Designing a minibinder against the Tunicatimonas ribonuclease P protein component

Target sequence: MRKTFPKREKLTHKKQIDTLFREGKSRVLYPIRFIYLPVTGQVCHQALFTVPKRNYKKAVDRNRIKRQMREAYRLHKHLIPYNPSNNVHFLLGYIYIGKQKAAYQQIETKIKESLVRLIEV

Starting binder, 69 residues: DFEDYFKNPRLAMDFMREVLEAYENGELTKEEAIWLFEELREIAQKNFSPADKERFERLFEEFMRRILQ

A model of the two together, with the target as the first chain:
């Protein structure tokens, strides 16, 4: 079965991104920082992935890390809980905070853990 | 950009608390936690008001002491 990450699941609206960062709950799952905000009135979960320029000057490195986080999310997002009776979805943010480039398996483990933790929200 | 959100003192200090919690749960090393605290201190020194710098430095000193015991 093909796992996809279509455009509607990408968090791109500035106002929603600002709301996520200012009002979302967050947790460090080193080397990532996970931010989440439950919302209503949406048709799907939305996620963004970012790698700060401060610690990674080369675009090729930032793009590789972003792709690794997105791939892990694509493979594991089915774990996100959904209760049709309240119609709640999530705004999600993933920030790479590692000092060094992590192996894909380390990134995947932490992305998966973040999604499992949403069960407790 | 992501760094812009850490120019907000509340958000920066929230992140510092998150780093300490992760360290205490064994999810990152002492060296990784210190590095993240130092990164946040640089942002605070460049961007915060004098009052917010003082609040941040008190929190920074408290958390460093807990890591170093």
């Amino acid at each position: 079965m093909r796992k996809t990450f279509p455009k509607r699941e990408k968090l791109t609206h500035k106002k929603q991104i600002d709301t996520l960062f200012r009002e979302g709950k967050s947790r460090v799952l080193y080397p990532i920082r996970f931010i989440y905000l439950p919302v209503t009135g949406q048709v799907c979960h939305q996620a963004l992935f970012t790698v700060p320029k401060r610690n990674y000057k080369k675009a090729v490195d930032r793009n590789r890390i972003k792709r690794q986080m997105r791939e892990a999310y694509r493979l594991h997002k089915h774990l996100i809980p959904y209760n049709p009776s309240n119609n709640v979805h999530f705004l999600l943010g993933y920030i790479y905070i590692g000092k060094q480039k992590a192996a894909y398996q380390q990134i995947e483990t932490k992305i998966k853990e973040s999604l499992v933790r949403l069960i407790e929200v | 950009d992501f760094e812009d959100y850490f120019k907000n003192p509340r958000l920066a200090m929230d992140f510092m608390r998150e780093v300490l919690e992760a360290y205490e749960n064994g999810e990152l090393t002492k060296e990784e936690a210190i590095w993240l605290f130092e990164e946040l201190r640089e942002i605070a020194q460049k961007n915060f008001s004098p009052a917010d710098k003082e609040r941040f430095e008190r929190l920074f000193e408290e958390f460093m002491r807990r890591i170093l015991q």

The site combines a helix bearing the target's Asp18, Phe21 and Arg22, strands bearing Ser26, Val28, Arg33 and Ile95, and loops bearing Tyr30, Pro52 and Ile97. Arg27, Arg54, Lys99 and Arg117 add positive charge. The binder meets this surface with three helices and a loop. All structures and effects described here come from computation, and none has been measured in an experiment.

1. For L11F with E27L, predicted affinity is sharply down. The binder's loop residue Glu27 forms salt bridges with the target's Arg27 and Arg117, whereas leucine only grazes Val28, Leu29 and Tyr30. In helix 2, Phe11 rests against the target's Arg22, which Leu11 hardly reaches. The lost charge pairing is a plausible cause, but the replacements are not tested separately.

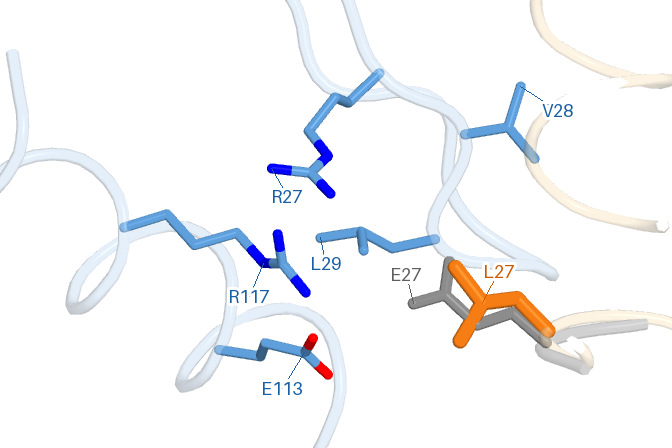
E27L near the target's Arg27, Val28 and Arg117, with the old side chain gray, the new one orange and target residues blue. Dashes in these pictures mark polar contacts in a single prediction; the text goes by what most predictions agree on, which may be fewer bonds.

2. The L36M variant is expected to bind less tightly than the best design so far, still the starting sequence. In helix 3, both side chains lie against the target's Tyr30 and Ile97, but the binder's Glu39 loses its hydrogen bond to Asn55. Flexible methionine may seat the helix less well than branched leucine.

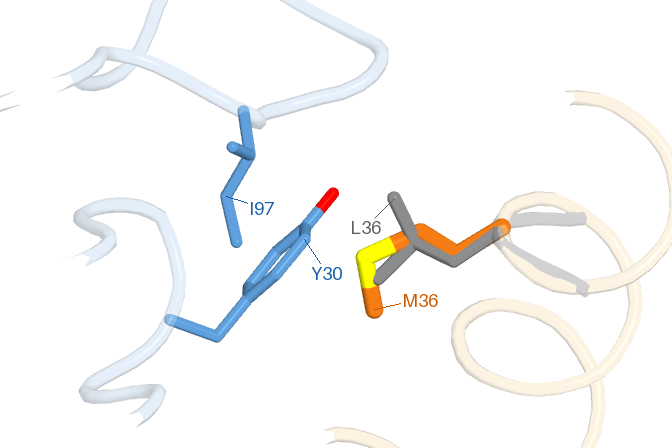
L36M beside the target's Tyr30 and Ile97.

3. Once F15W is introduced, the binder is predicted to become weaker. Tryptophan in helix 2 keeps phenylalanine's contacts with the target's Val28, Arg33 and Ile97. The larger ring may displace helix 3, since the binder's Leu36 leaves Tyr30 and its Glu39 loses the bond to Asn55.

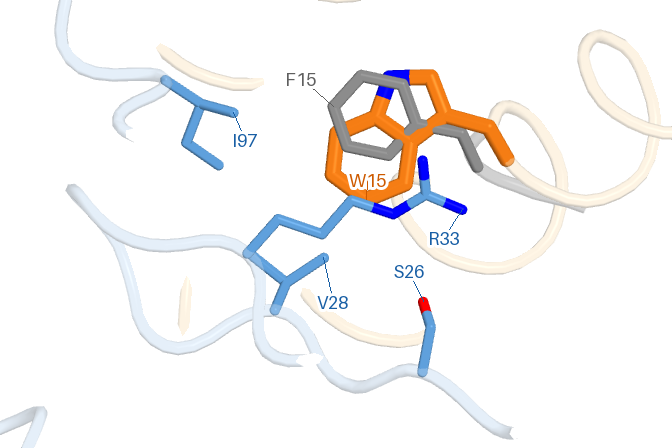
F15W among the target's Val28, Arg33 and Ile97.

4. With E18W and A22E, computed affinity drops steeply. In helix 2, the binder's Glu18 hydrogen-bonds to the target's Ser26 and pairs with Arg33, while Ala22 sits against Val28. The variant cannot be placed reliably, so its contacts are unknown. A bulky ring at a polar spot and a charge against valine could each be harmful.

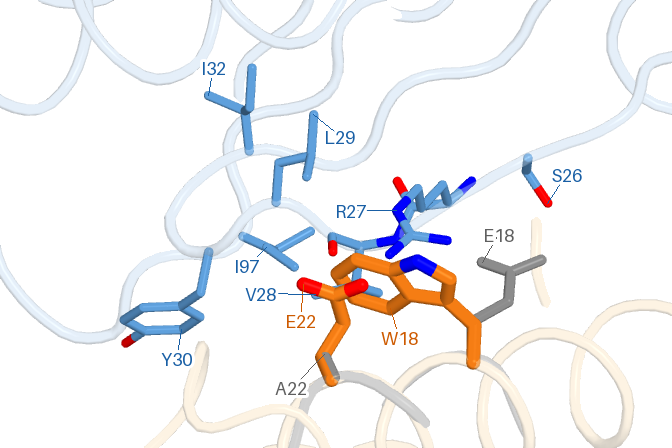
E18W and A22E laid onto the earlier design's pose, near the target's Ser26, Arg27 and Val28.

5. The W35F variant is expected to bind about as well as the best design so far. Trp35 in helix 3 covers the target's Asn55, Gly98 and Lys99, while phenylalanine touches only Lys99. The extra reach of tryptophan seems dispensable, but the replacement is not kept.

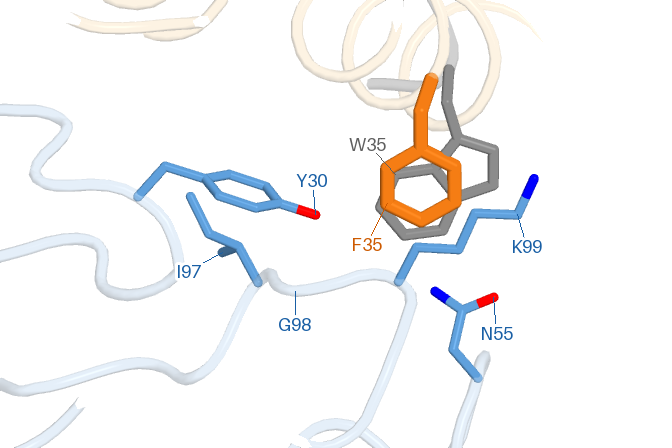
W35F near the target's Asn55, Gly98 and Lys99.

6. Introducing Y5E and E42L gives a much weaker binder in the prediction. Tyr5 in helix 1 lies against the target's Asp18 and Phe21 and hydrogen-bonds to Asp18. Glutamate retains Phe21 but leaves Asp18 and pairs with Arg33. In helix 3, Leu42 touches the target's Arg54 without Glu42's salt bridge. Either loss could matter.

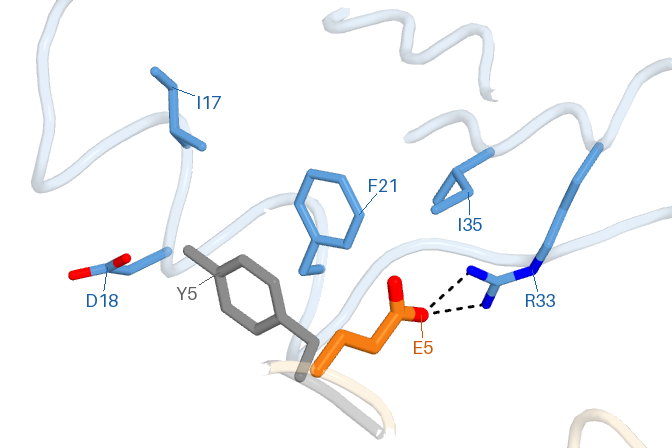
Y5E near the target's Asp18, Phe21 and Arg33.

7. For Y5R with W35F, modelled affinity is far lower. Arg5 forms a salt bridge with the target's Asp18 and still touches Phe21, while Phe35 contacts Gly98 and Lys99. Since W35F alone is neutral, Y5R is the likelier cause. A complementary charge apparently cannot stand in for tyrosine's ring and hydroxyl.

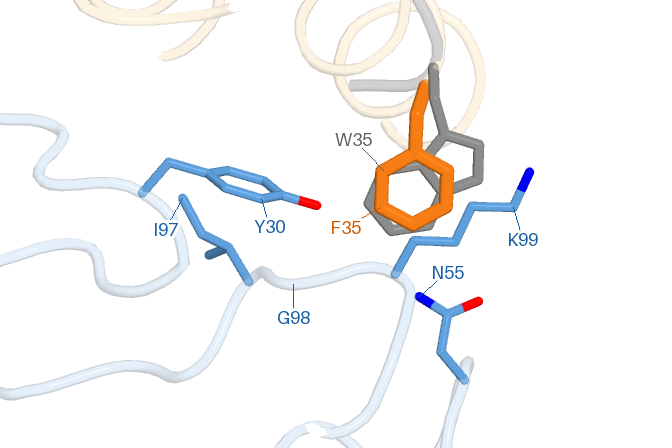
W35F beside the target's Gly98 and Lys99.

8. The Y5I variant is predicted to bind less tightly than the best design so far. Isoleucine keeps the target's Phe21 but loses both packing and hydrogen bonding with Asp18, and the binder's Phe2 also slips off Phe21. This single replacement suggests that hydrophobicity alone is insufficient here.

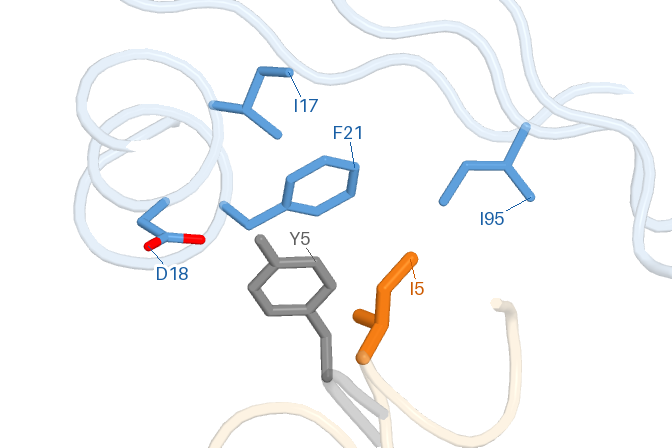
Y5I near the target's Asp18 and Phe21.

9. Once F15L and L28T are introduced, predicted binding weakens. Leu15 retains the target's Arg33 but no longer reaches Val28 or Ile97. In the binder's loop, Thr28 touches the target's Tyr30 as leucine does. Reduced hydrophobic coverage is a reasonable explanation, though neither replacement is isolated.

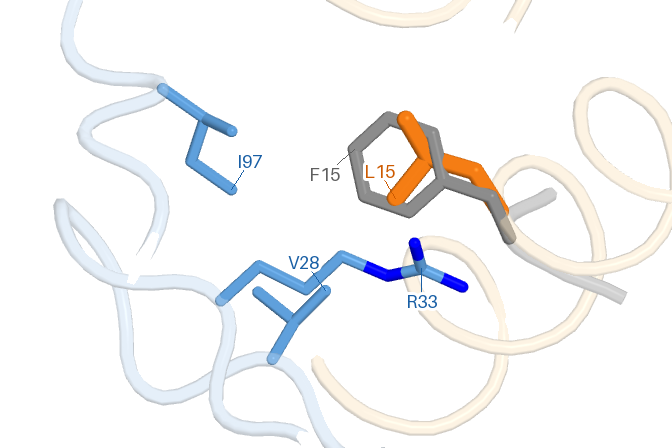
F15L among the target's Val28, Arg33 and Ile97.

10. For Y5A with E42Q, computed affinity is down. Alanine touches the target's Phe21 but gives up Asp18, and Gln42 offers Arg54 a hydrogen bond in place of a salt bridge. Both changes may contribute.

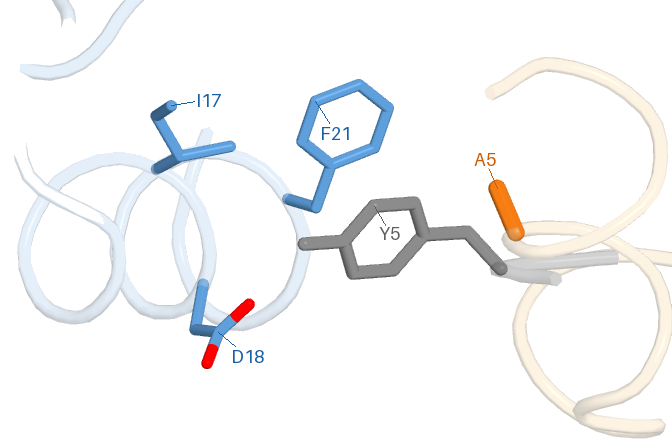
Y5A near the target's Asp18 and Phe21.

11. The Y5S and W35S variant is expected to bind far less tightly than the best design so far. Ser5 scarcely reaches the target's Phe21, and Ser35 keeps only Lys99. The binder's Glu39 gains a salt bridge to Lys99, which apparently cannot offset the removal of two aromatic rings.

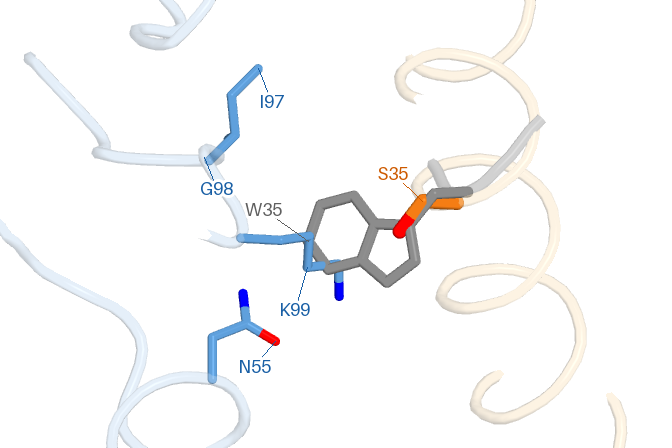
W35S near the target's Asn55, Gly98 and Lys99.

12. With E3F and F15M in place, the binder is predicted to be neither tighter nor weaker. Phe3 in helix 1 adds the target's Pro52 to Glu3's contact with Arg54, and the binder's Asp1 gains Pro52 and the Lys53 backbone. Met15 preserves the contacts with Val28, Arg33 and Ile97. A gain could be masking a loss, and neither replacement is retained.

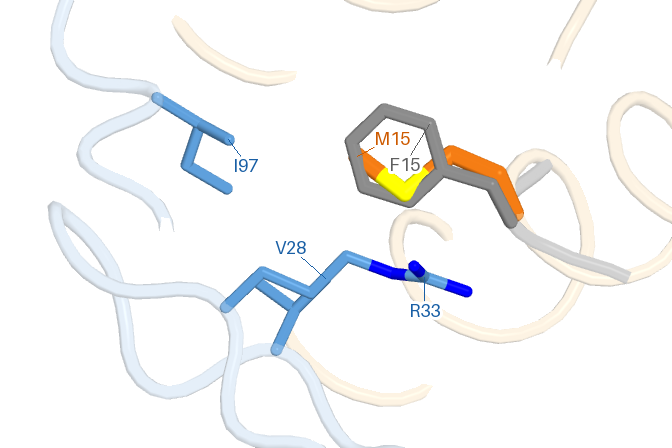
F15M among the target's Val28, Arg33 and Ile97.

13. For F2Y, predicted affinity is up. Phe2 in helix 1 touches the target's Phe21 and Thr50. Tyrosine keeps Phe21, exchanges Thr50 for Pro52 and Ile95, and hydrogen-bonds to Arg33, while the binder's Leu11 settles against Arg22. A ring with a polar tip seems to suit this hydrophobic patch bordered by arginine. This variant becomes the best design so far.

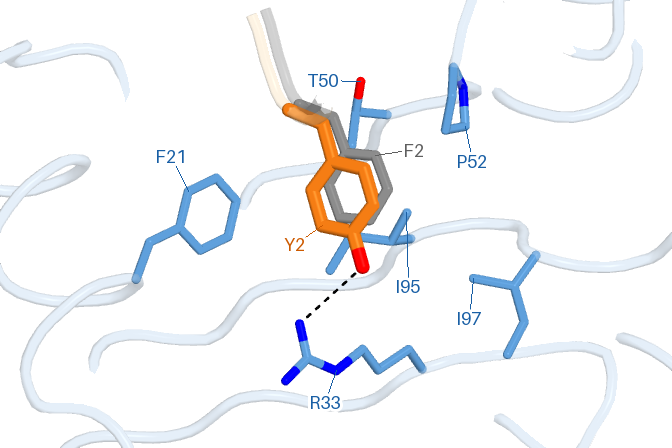
F2Y among the target's Phe21, Arg33, Pro52 and Ile95.

14. The Y5F and E42W variant is expected to bind less tightly than the best design so far, which now carries Tyr2. Phe5 stays against the target's Asp18 and Phe21 but lacks the hydrogen-bonding hydroxyl. Trp42 lies along Arg54 without a salt bridge. Packing alone seems a poor substitute, though the two effects cannot be separated.

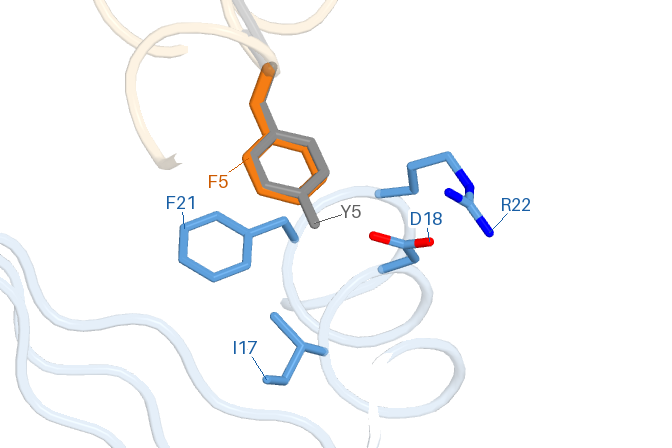
Y5F beside the target's Asp18 and Phe21.

15. Once A22V and L36F are introduced, the modelled binder becomes weaker. The binder's Val22 still meets the target's Val28, and Phe36 still meets Tyr30 and Ile97, but Trp35 loses Gly98. The contacts explain little, although larger side chains may crowd spaces that are already filled.

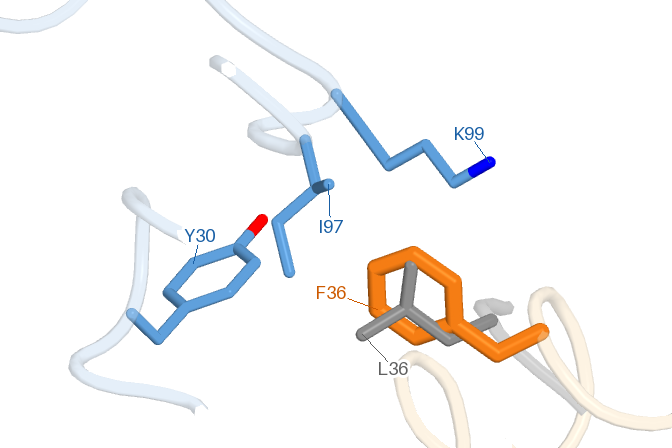
L36F beside the target's Tyr30 and Ile97.

16. For E21D, computed affinity is flat. The binder's Glu21 in helix 2 pairs with the target's Arg27 in the starting model but only brushes it in the best design so far. The shorter aspartate makes no lasting contact, so there is probably little to lose. The replacement is not adopted.

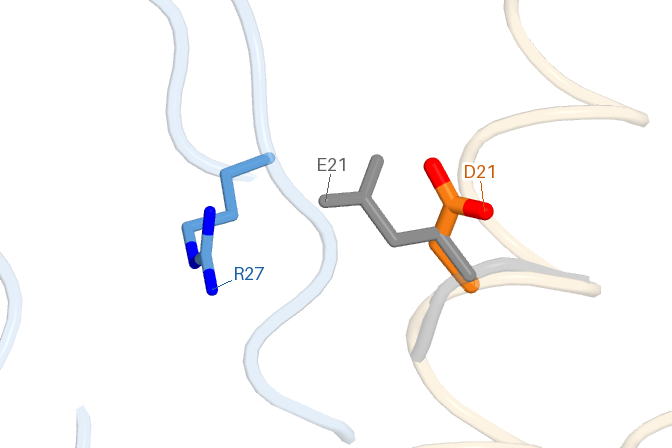
E21D near the target's Arg27.

17. The E18D and W35F variant is predicted to bind more tightly than the best design so far. The binder's Asp18 keeps the hydrogen bond and packing with the target's Ser26 but drops the salt bridge to Arg33. Phe35 touches Asn55 and Lys99 but not Gly98, and the binder's Glu27 regains its salt bridge to Arg27. The earlier neutrality of W35F hints at a role for E18D, but that comparison predates Tyr2 and E18D is never tested alone. Both replacements are carried forward.

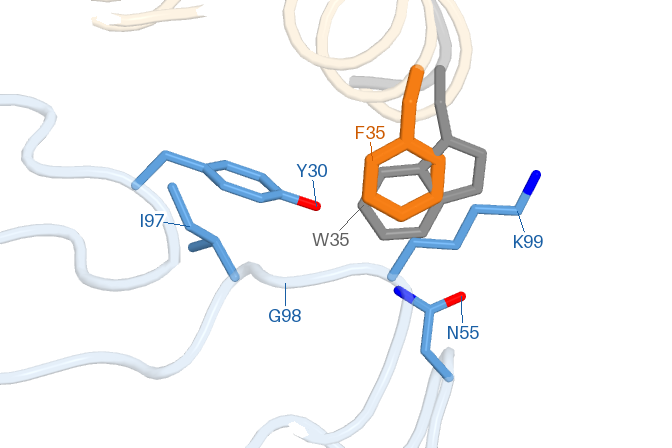
W35F near the target's Asn55, Gly98 and Lys99.

18. Once E39Q is introduced, predicted binding is essentially unchanged. In the best design so far, Glu39 lies against the target's Arg54 and hydrogen-bonds to Asn55, and glutamine does the same. Charge seems unnecessary for this role, and Glu39 stays.

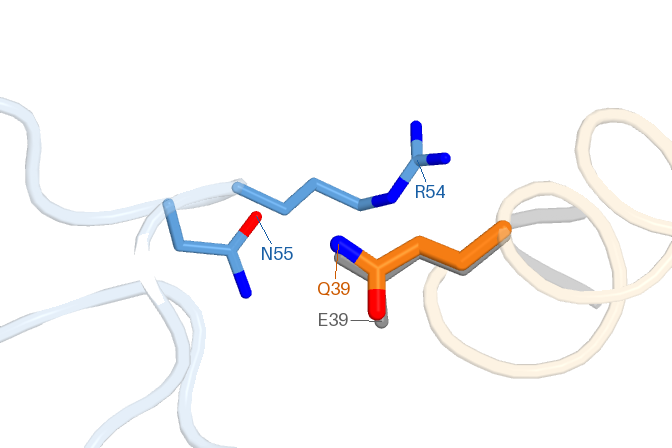
E39Q beside the target's Arg54 and Asn55.

The best design overall carries F2Y, E18D and W35F. It has a confidently modelled interface and is predicted to bind far better than the starting design.

Final sequence: DYEDYFKNPRLAMDFMRDVLEAYENGELTKEEAIFLFEELREIAQKNFSPADKERFERLFEEFMRRILQ

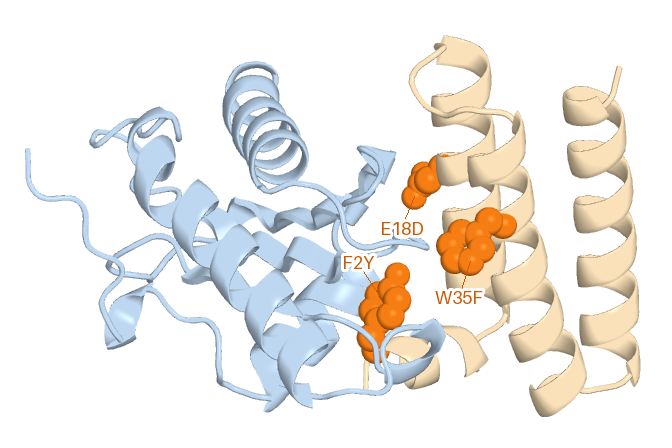
The whole final complex, with the target pale blue, the binder pale orange and side chains that differ from the start as orange spheres.

For this target, the predictions favor tyrosines at binder positions 2 and 5, where the rings meet the target's Phe21 and the side chains hydrogen-bond to Arg33 and Asp18, respectively. Every variant that replaces Tyr5 fares worse. Position 15 appears to need a hydrophobic side chain that spans the target's Val28, Arg33 and Ile97 without tryptophan's bulk: phenylalanine fits, and methionine may too. Alanine at binder position 22 and leucine at 36 are preferred over the alternatives tried, and phenylalanine suffices at 35.

Among the binder's polar positions, the predictions favor aspartate at 18 facing the target's Ser26, glutamate at 27 facing Arg27 and Arg117, and glutamate at 42 facing Arg54, although this evidence comes from paired replacements. Positions 21 and 39 tolerate conservative changes. The changes to avoid are trading polar interactions for packing alone, stripping away aromatic rings, and enlarging side chains that already fit.